The starting design is a nanobody (VHH) against the bacterial type III effector HopPmaJ(Pto).

Target sequence: MHQEPFLQALRQAPEGQTFQATQAFIDTAFHYRPTRFSNGPLVNEAGKNEGSCKIFAMALLLGLSESECLQCFGDYYRIDVLDNPQAKDHANIRQFIKTGYAGLQFDEPALRLRNSPESR

Starting design: EVQLVESGGGVVQPGGSLRLSCAASGFTSDLLFMYWYRQAAGIERELIASITFLQAARYVDSVKGRFTISRDNSENTMYLQMNSLRAEDTGLYYCAAGSEFALRPSDISYWGQGTLVTVSS

Predicted structure:
């Protein structure tokens, strides 16, 4: 599990975190399973909005603050959302700003640790 | 099936400490999320702390700095160290767990029976 360098980089320079670097970390550290999740009133069917699914699931497991979670979206958050508050794109990011983790619910685990020990 | 059994409750004076344990058994997969809830008489259960399989802990403001949640994944046991206890901490303390994230009590997959904590002089 290579979470420590990722967390250190994110916490030292959050505005430098890119969506690509975040996705690469998630894909390296976890096995992803498309899953249905809700984000406030938004329902995302399994296989839809997979970038959001992965980031929200990772953020919950690593204990990221809501601000750190948002920075993991990179320019989708910092430019597309923050510079265009009246736009309707990136609905999951815009909703997370409103309701944060309290609005998230996953039907099943979206992420599983690579090489995680099974229950005996 | 999965069972969660709390222990460590008791009577303690204000300012005292208690350590609660939650032993989990019957697992066939990882419990990614574990929680402590408490319920005072006549009040709904409230989340007080949560911890992930990766040891990421979260707390509500009323217990920050006084309570520490931890878990031993090899023993499938979660703990709550409660320091500087106050009368308002009195209540039933429940262990809760699941493989998926959920904060509403109705969405929680597994519950323990509760252990009573009484803070009185």
């Amino acid at each position: 599990m290579h979470q420590e360098p990722f967390l250190q980089a994110l916490r030292q320079a959050p505005e430098g975190q890119t969506f690509q670097a975040t996705q690469a970390f998630i894909d390296t550290a976890f096995h992803y399973r498309p899953t249905r999740f809700s984000n406030g009133p938004l329902v995302n069917e399994a296989g839809k909005n997979e970038g959001s699914c992965k980031i929200f699931a990772m953020a919950l497991l690593l204990g990221l603050s809501e601000s750190e979670c948002l920075q993991c979206f990179g320019d989708y958050y910092r430019i597309d959302v923050l510079d265009n508050p009246q736009a309707k794109d990136h609905a999951n990011i815009r909703q997370f700003i409103k309701t944060g983790y309290a609005g998230l619910q996953f039907d099943e685990p979206a992420l599983r640790l690579r090489n995680s020990p099974e229950s005996r | 099936e999965v069972q969660l059994v709390e222990s460590g409750g008791g009577v303690v004076q204000p300012g005292g400490s208690l350590r609660l344990s939650c032993a989990a058994s019957g697992f066939t997969s990882d419990l990614l999320f574990m929680y402590w809830y408490r319920q005072a008489a006549g009040i709904e259960r409230e989340l007080i702390a949560s911890i992930t399989f990766l040891q990421a802990a979260r707390y509500v403001d009323s217990v920050k700095g006084r309570f520490t949640i931890s878990r031993d994944n090899s023993e499938n046991t979660m703990y709550l160290q409660m320091n500087s206890l106050r009368a308002e901490d009195t209540g039933l303390y429940y262990c809760a767990a699941g493989s998926e994230f959920a904060l509403r009590p109705s969405d929680i997959s597994y519950w323990g029976q509760g252990t009573l904590v009484t803070v009185s002089s």

Numbering runs sequentially along each chain and follows no antibody scheme. The binder's CDR1 and CDR2 gather around the end of a target helix, L60 to L62, with binder residues L32, F33, T52 and L54 all meeting target L61. CDR2 also reaches target L113 on a strand, while CDR3 lies against target L60 and the stretch from L104 to P109.

All structures and binding changes here are computed predictions, not measurements. Each design is made from the parent sequence, the best one so far, and compared with it.

## Design 1: F27N+L32W+F33W

These substitutions fall in CDR1, where F27 has no steady partner, L32 touches target L61, and F33 touches target L60 and L61. The combination is expected to weaken binding greatly, and no reliable pose emerges. The tryptophans may crowd the helix, but no single substitution can be blamed.

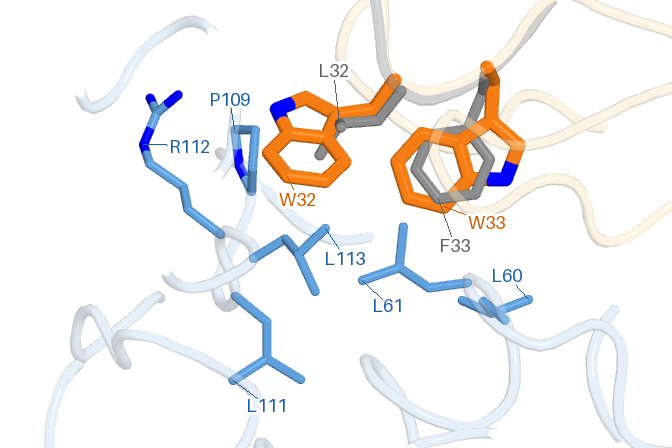
L32W and F33W near target L60, L61 and L113, with old side chains gray, new ones orange and target residues blue. Here and below, any dashes link polar atoms that lie close in one sampled model; some don't hold up in repeat predictions, and the text doesn't count them.

## Design 2: D30H

D30 in CDR1 hydrogen-bonds to target S116. D30H is worth a look, because it severely impairs predicted binding. The variant cannot be placed with confidence. A small, negatively charged side chain may matter at this edge of the site.

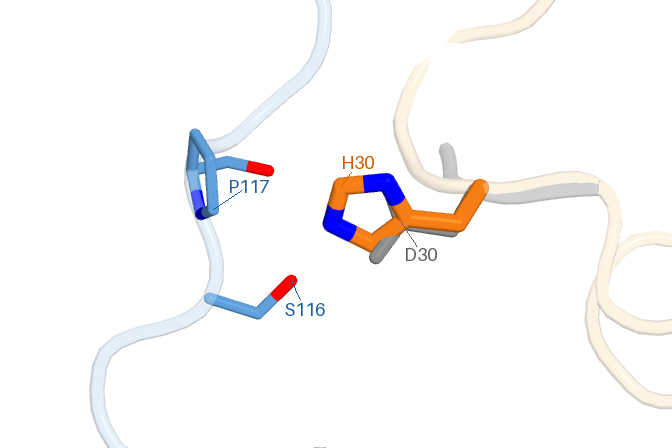
D30H laid onto the parent's pose, beside target S116 and P117.

## Design 3: L32Y

L32 in CDR1 rests against target L61. On the matter of L32Y, predicted binding improves. Y32 keeps that contact, reaches target R112 and hydrogen-bonds to the backbone of target L113. Tyrosine probably suits the spot because its ring covers the helix while its hydroxyl extends to the strand. L32Y joins the parent sequence.

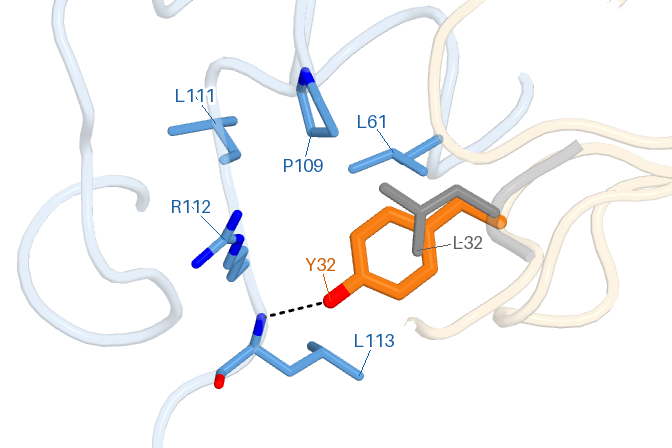
L32Y with target L61, R112 and L113.

## Design 4: L54Q

L54 in CDR2 nestles among target F30, L61, L62 and L113. L54Q is expected to weaken binding sharply. No dependable pose results, though a polar amide would likely be a poor match for such a hydrophobic patch.

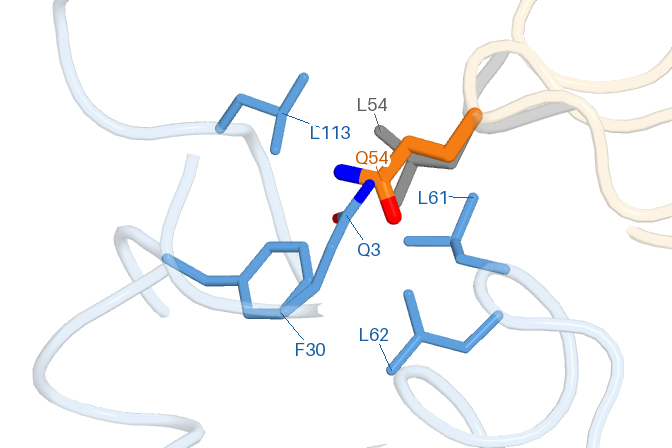
L54Q overlaid on the parent's pose, among target F30, L61, L62 and L113.

## Design 5: F53I

F53 in CDR2 leans on target L113. F53I merits a look, because it improves modelled binding. I53 keeps the same partner, and the gains appear elsewhere: binder D30 forms a salt bridge with target R112, binder Y32 settles against target L113, and binder L103 meets target A102. The smaller side chain may let the loops seat more closely. F53I is carried forward with L32Y.

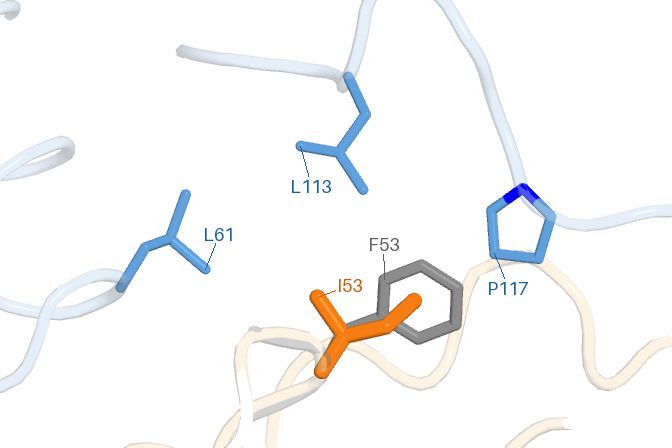
F53I with target L61, L113 and P117.

## Design 6: R104L

R104 in CDR3 only grazes target Q105. With R104L, predicted binding suffers. The leucine finds no steady partner, and the loss of so faint a contact does not readily explain the decline.

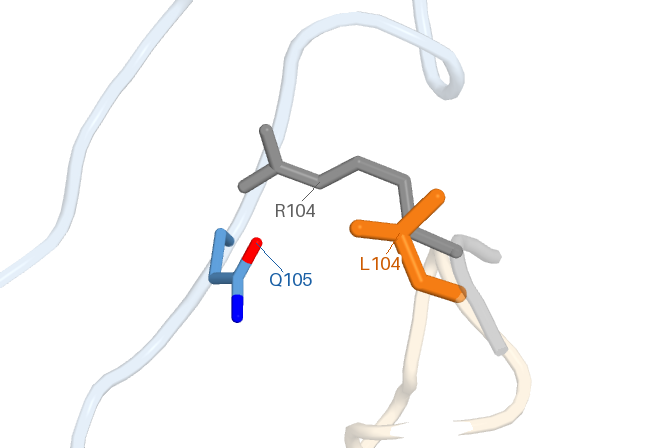
R104L beside target Q105.

## Design 7: T52N+I53L+S99K

In CDR2, T52 lies against target L61 and hydrogen-bonds to its backbone, and I53 touches target L113. S99 in CDR3 brushes target P109. Together the substitutions are expected to weaken binding greatly, and the pose is unresolved. Disturbing the threonine's hydrogen bond is one possible cause, but the effects cannot be separated.

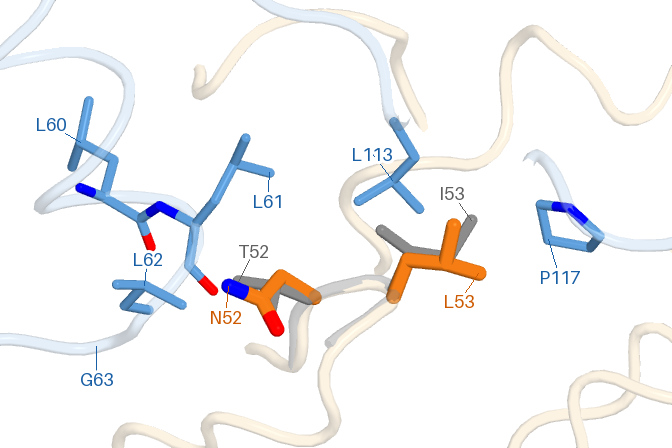
T52N and I53L laid onto the parent's pose, near target L61 and L113.

## Design 8: D30E+I53Y+A56Y

Binder D30 pairs with target R112, while binder I53 and A56 touch target L113 and L62, respectively. This set is of note because it badly impairs predicted binding. No trustworthy placement is found. Every replacement is larger, so crowding is plausible, though its source is uncertain.

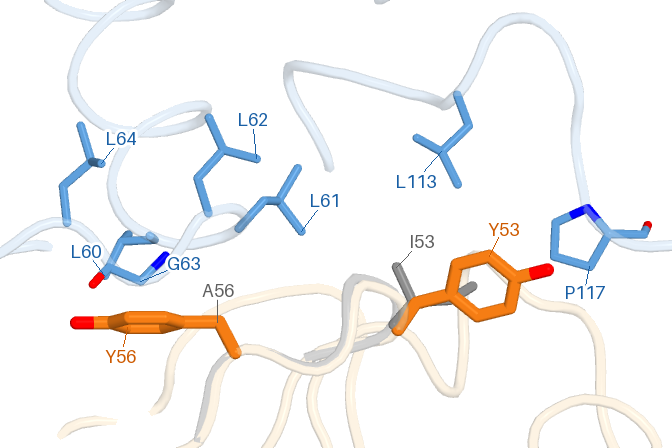
A56Y and I53Y overlaid on the parent's pose, near target L61, L62 and L113.

## Design 9: R58L

R58 in CDR2 lies over target G63 and hydrogen-bonds to the backbone of target L60 and L64. As for R58L, modelled binding suffers heavily. The pose shifts, putting L58 against target F30, L61, R112 and L113, while binder L54 loses target F30 and binder L103 loses target A102. Arginine's hydrogen bonds, which a leucine side chain cannot make, probably help fix the binder's orientation.

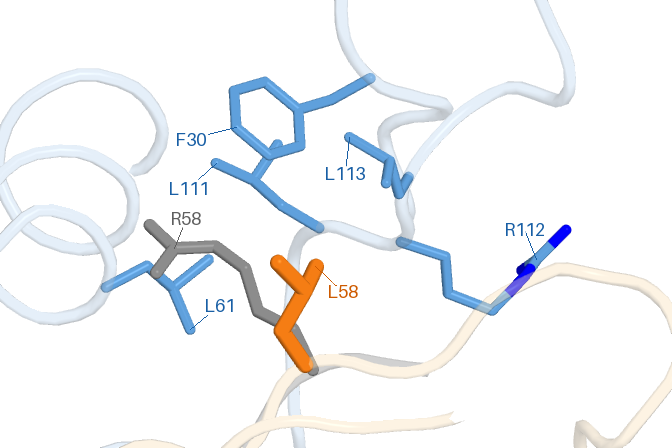
R58L with the parent laid onto the new pose, near target F30, L61, R112 and L113.

## Design 10: F101L

F101 in CDR3 spans target L60 and L104. F101L is expected to weaken binding. The new leucine reaches only target L60. Binder Y32 also stops resting on target L113, and binder R58 loses its hydrogen bond to target L60. The ring's longer reach may steady the wider interface.

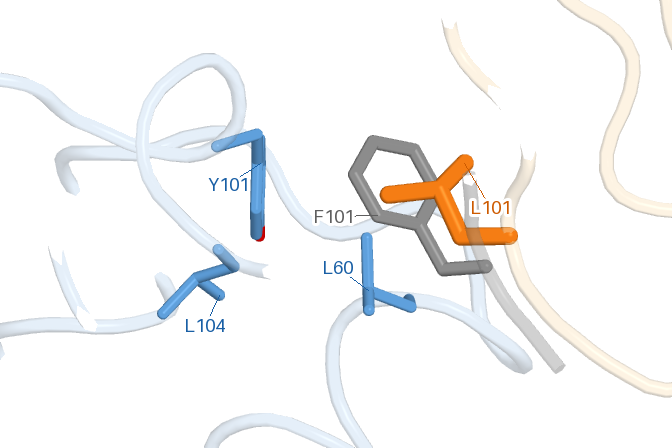
F101L with target L60, Y101 and L104.

## Design 11: A56N

A56 in CDR2 sets its methyl group against target L62. A56N is worth a look, because it strongly impairs computed binding. With no credible pose, the cause is an inference: asparagine may be too large or too polar for this close contact.

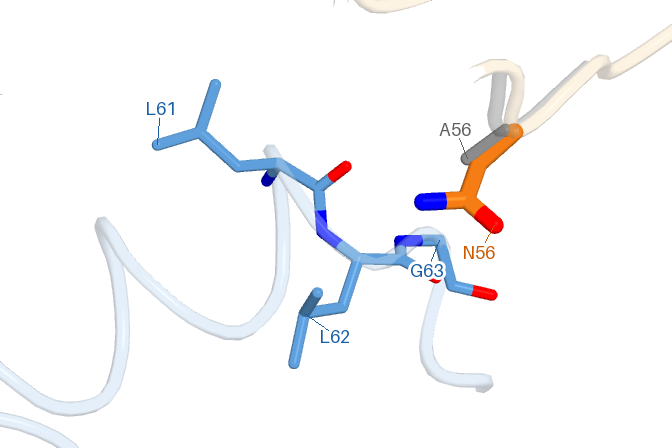
A56N laid onto the parent's pose, beside target L61, L62 and G63.

## Design 12: T52M

Binder T52 both touches target L61 and hydrogen-bonds to its backbone. On the matter of T52M, predicted binding falls steeply, and the binder's position becomes uncertain. Methionine is longer and has no hydroxyl, so it likely gives up the hydrogen bond while demanding more room.

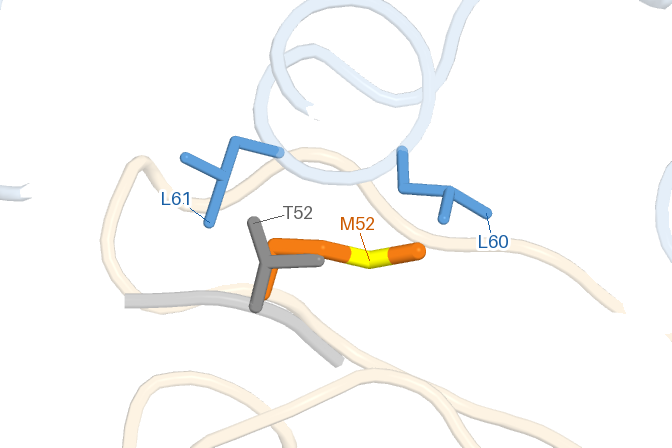
T52M with target L60 and L61.

## Design 13: R58Y

Binder R58 holds the backbone of target L60 and L64 and covers target G63. R58Y is expected to weaken binding greatly. No reliable complex is predicted. Tyrosine can donate a hydrogen bond, but its rigid ring probably cannot reproduce arginine's flexible reach across the helix end.

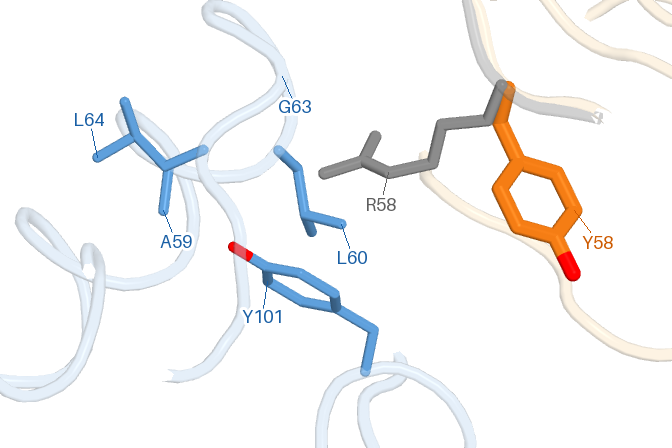
R58Y overlaid on the parent's pose, near target L60, G63 and L64.

## Design 14: A56W

Binder A56 sits against target L62. A56W deserves a look, because it severely impairs predicted binding. The variant has no convincing pose. Since hydrophobic tryptophan and polar asparagine both fare poorly, limited space is the simplest reading.

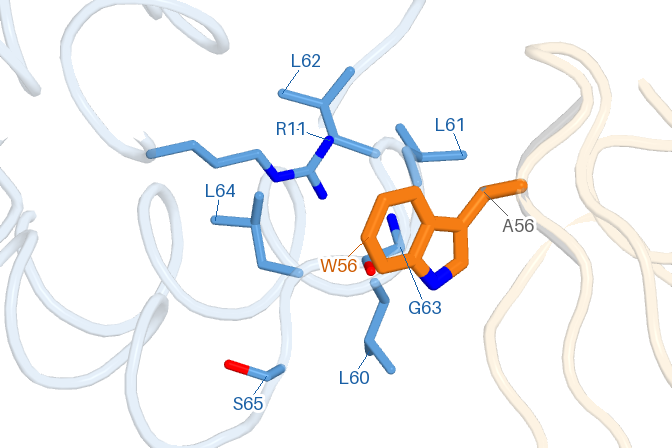
A56W laid onto the parent's pose, near target R11, L62 and G63.

## Design 15: R58P

Binder R58 bridges target L60 in the helix and L64 in the following loop through their backbone. With R58P, modelled binding suffers greatly, and the pose is left undetermined. Like leucine and tyrosine, proline presumably cannot replace those hydrogen bonds, and it may also distort the binder's own backbone.

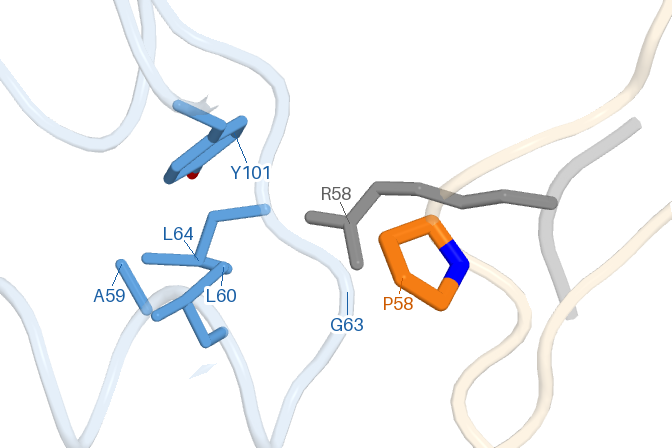
R58P overlaid on the parent's pose, near target L60, G63 and L64.

## Design 16: E100I+L103M+S106E

In CDR3, E100 touches target F106, E108 and P109, L103 touches target A102, and S106 has no steady partner. The combination is expected to improve binding. Binder I100 keeps target E108 and P109, binder M103 keeps target A102, and binder E106 makes no lasting contact. Removing a negative charge beside target E108 may ease repulsion, but none of the substitutions is tested alone. All three enter the parent sequence.

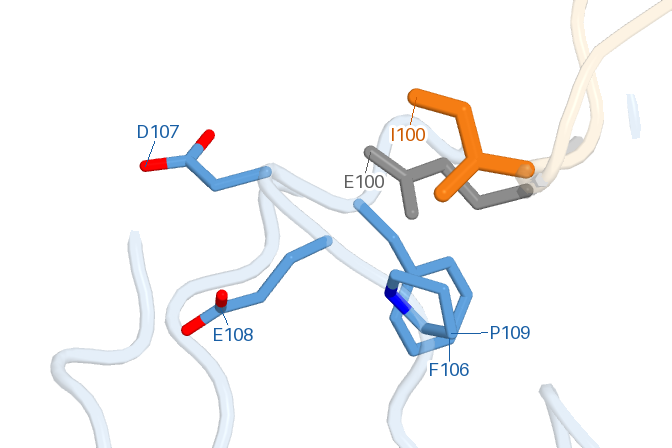
E100I with target F106, D107, E108 and P109.

## Design 17: T52H

Binder T52 still rests on target L61 and bonds to its backbone. T52H is worth noting, because it sharply impairs predicted binding. No confident placement emerges. Histidine can form hydrogen bonds, so threonine's compact shape probably matters along with its polarity.

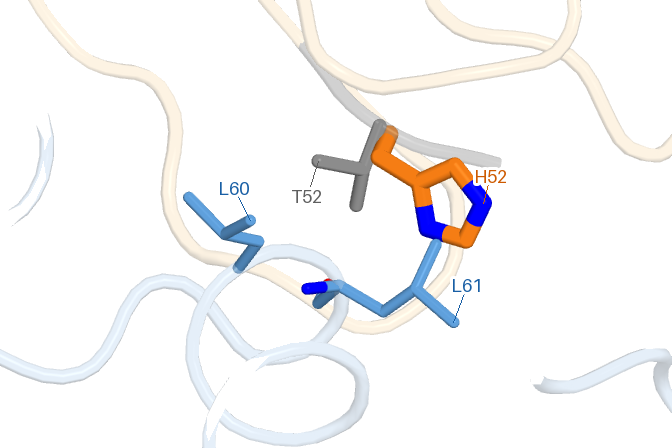
T52H laid onto the parent's pose, beside target L60 and L61.

## Design 18: L54S

Binder L54 fits against target F30, L61 and L113. On the matter of L54S, predicted binding suffers heavily. S54 only skims target Q3, L61 and L62. Taken with L54Q, this suggests that the patch needs a sizeable nonpolar side chain to cover it.

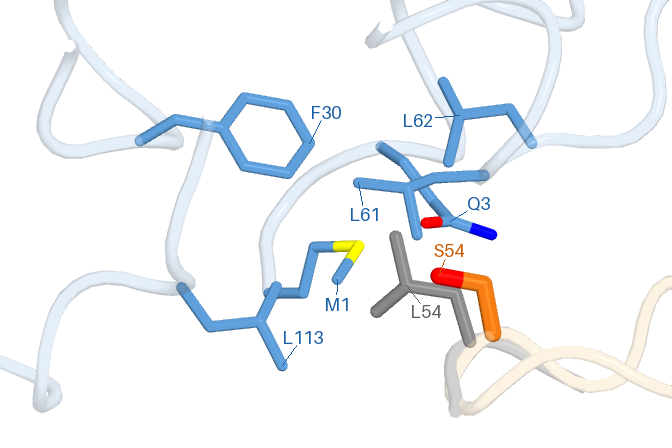
L54S with target Q3, F30, L61, L62 and L113.

## The final design and what the target favors

The best overall is design 16, which carries L32Y+F53I+E100I+L103M+S106E. Its predicted binding is far better than that of the start, and its interface is modelled with confidence.

Final design: EVQLVESGGGVVQPGGSLRLSCAASGFTSDLYFMYWYRQAAGIERELIASITILQAARYVDSVKGRFTISRDNSENTMYLQMNSLRAEDTGLYYCAAGSIFAMRPEDISYWGQGTLVTVSS

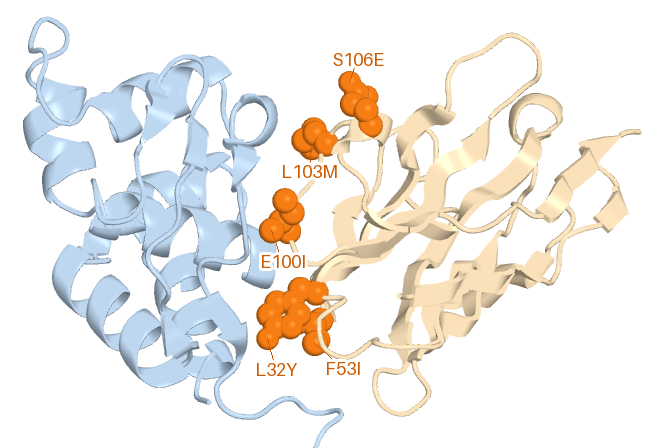
The whole final complex, with the target pale blue, the binder pale orange and side chains that differ from the start as orange spheres.

The predictions favor a binder that covers the target's hydrophobic surface at L60, L61, L62 and L113 and hydrogen-bonds to the nearby backbone. In CDR2, that means a compact threonine at 52, isoleucine over phenylalanine at 53, a nonpolar leucine at 54, a small alanine at 56 and arginine at 58 for the helix end. In CDR1, they favor aspartate at 30 opposite target R112 and tyrosine at 32 reaching the backbone of target L113. Binder F33 also covers the helix, though it is never varied alone.

In CDR3, the predictions prefer an aromatic phenylalanine at 101 and arginine at 104 over leucine at either, and they favor I100, M103 and E106 as a group. They weigh against larger side chains at binder positions 52 and 56, polar ones at 54, histidine at 30, and giving up the arginine at 58.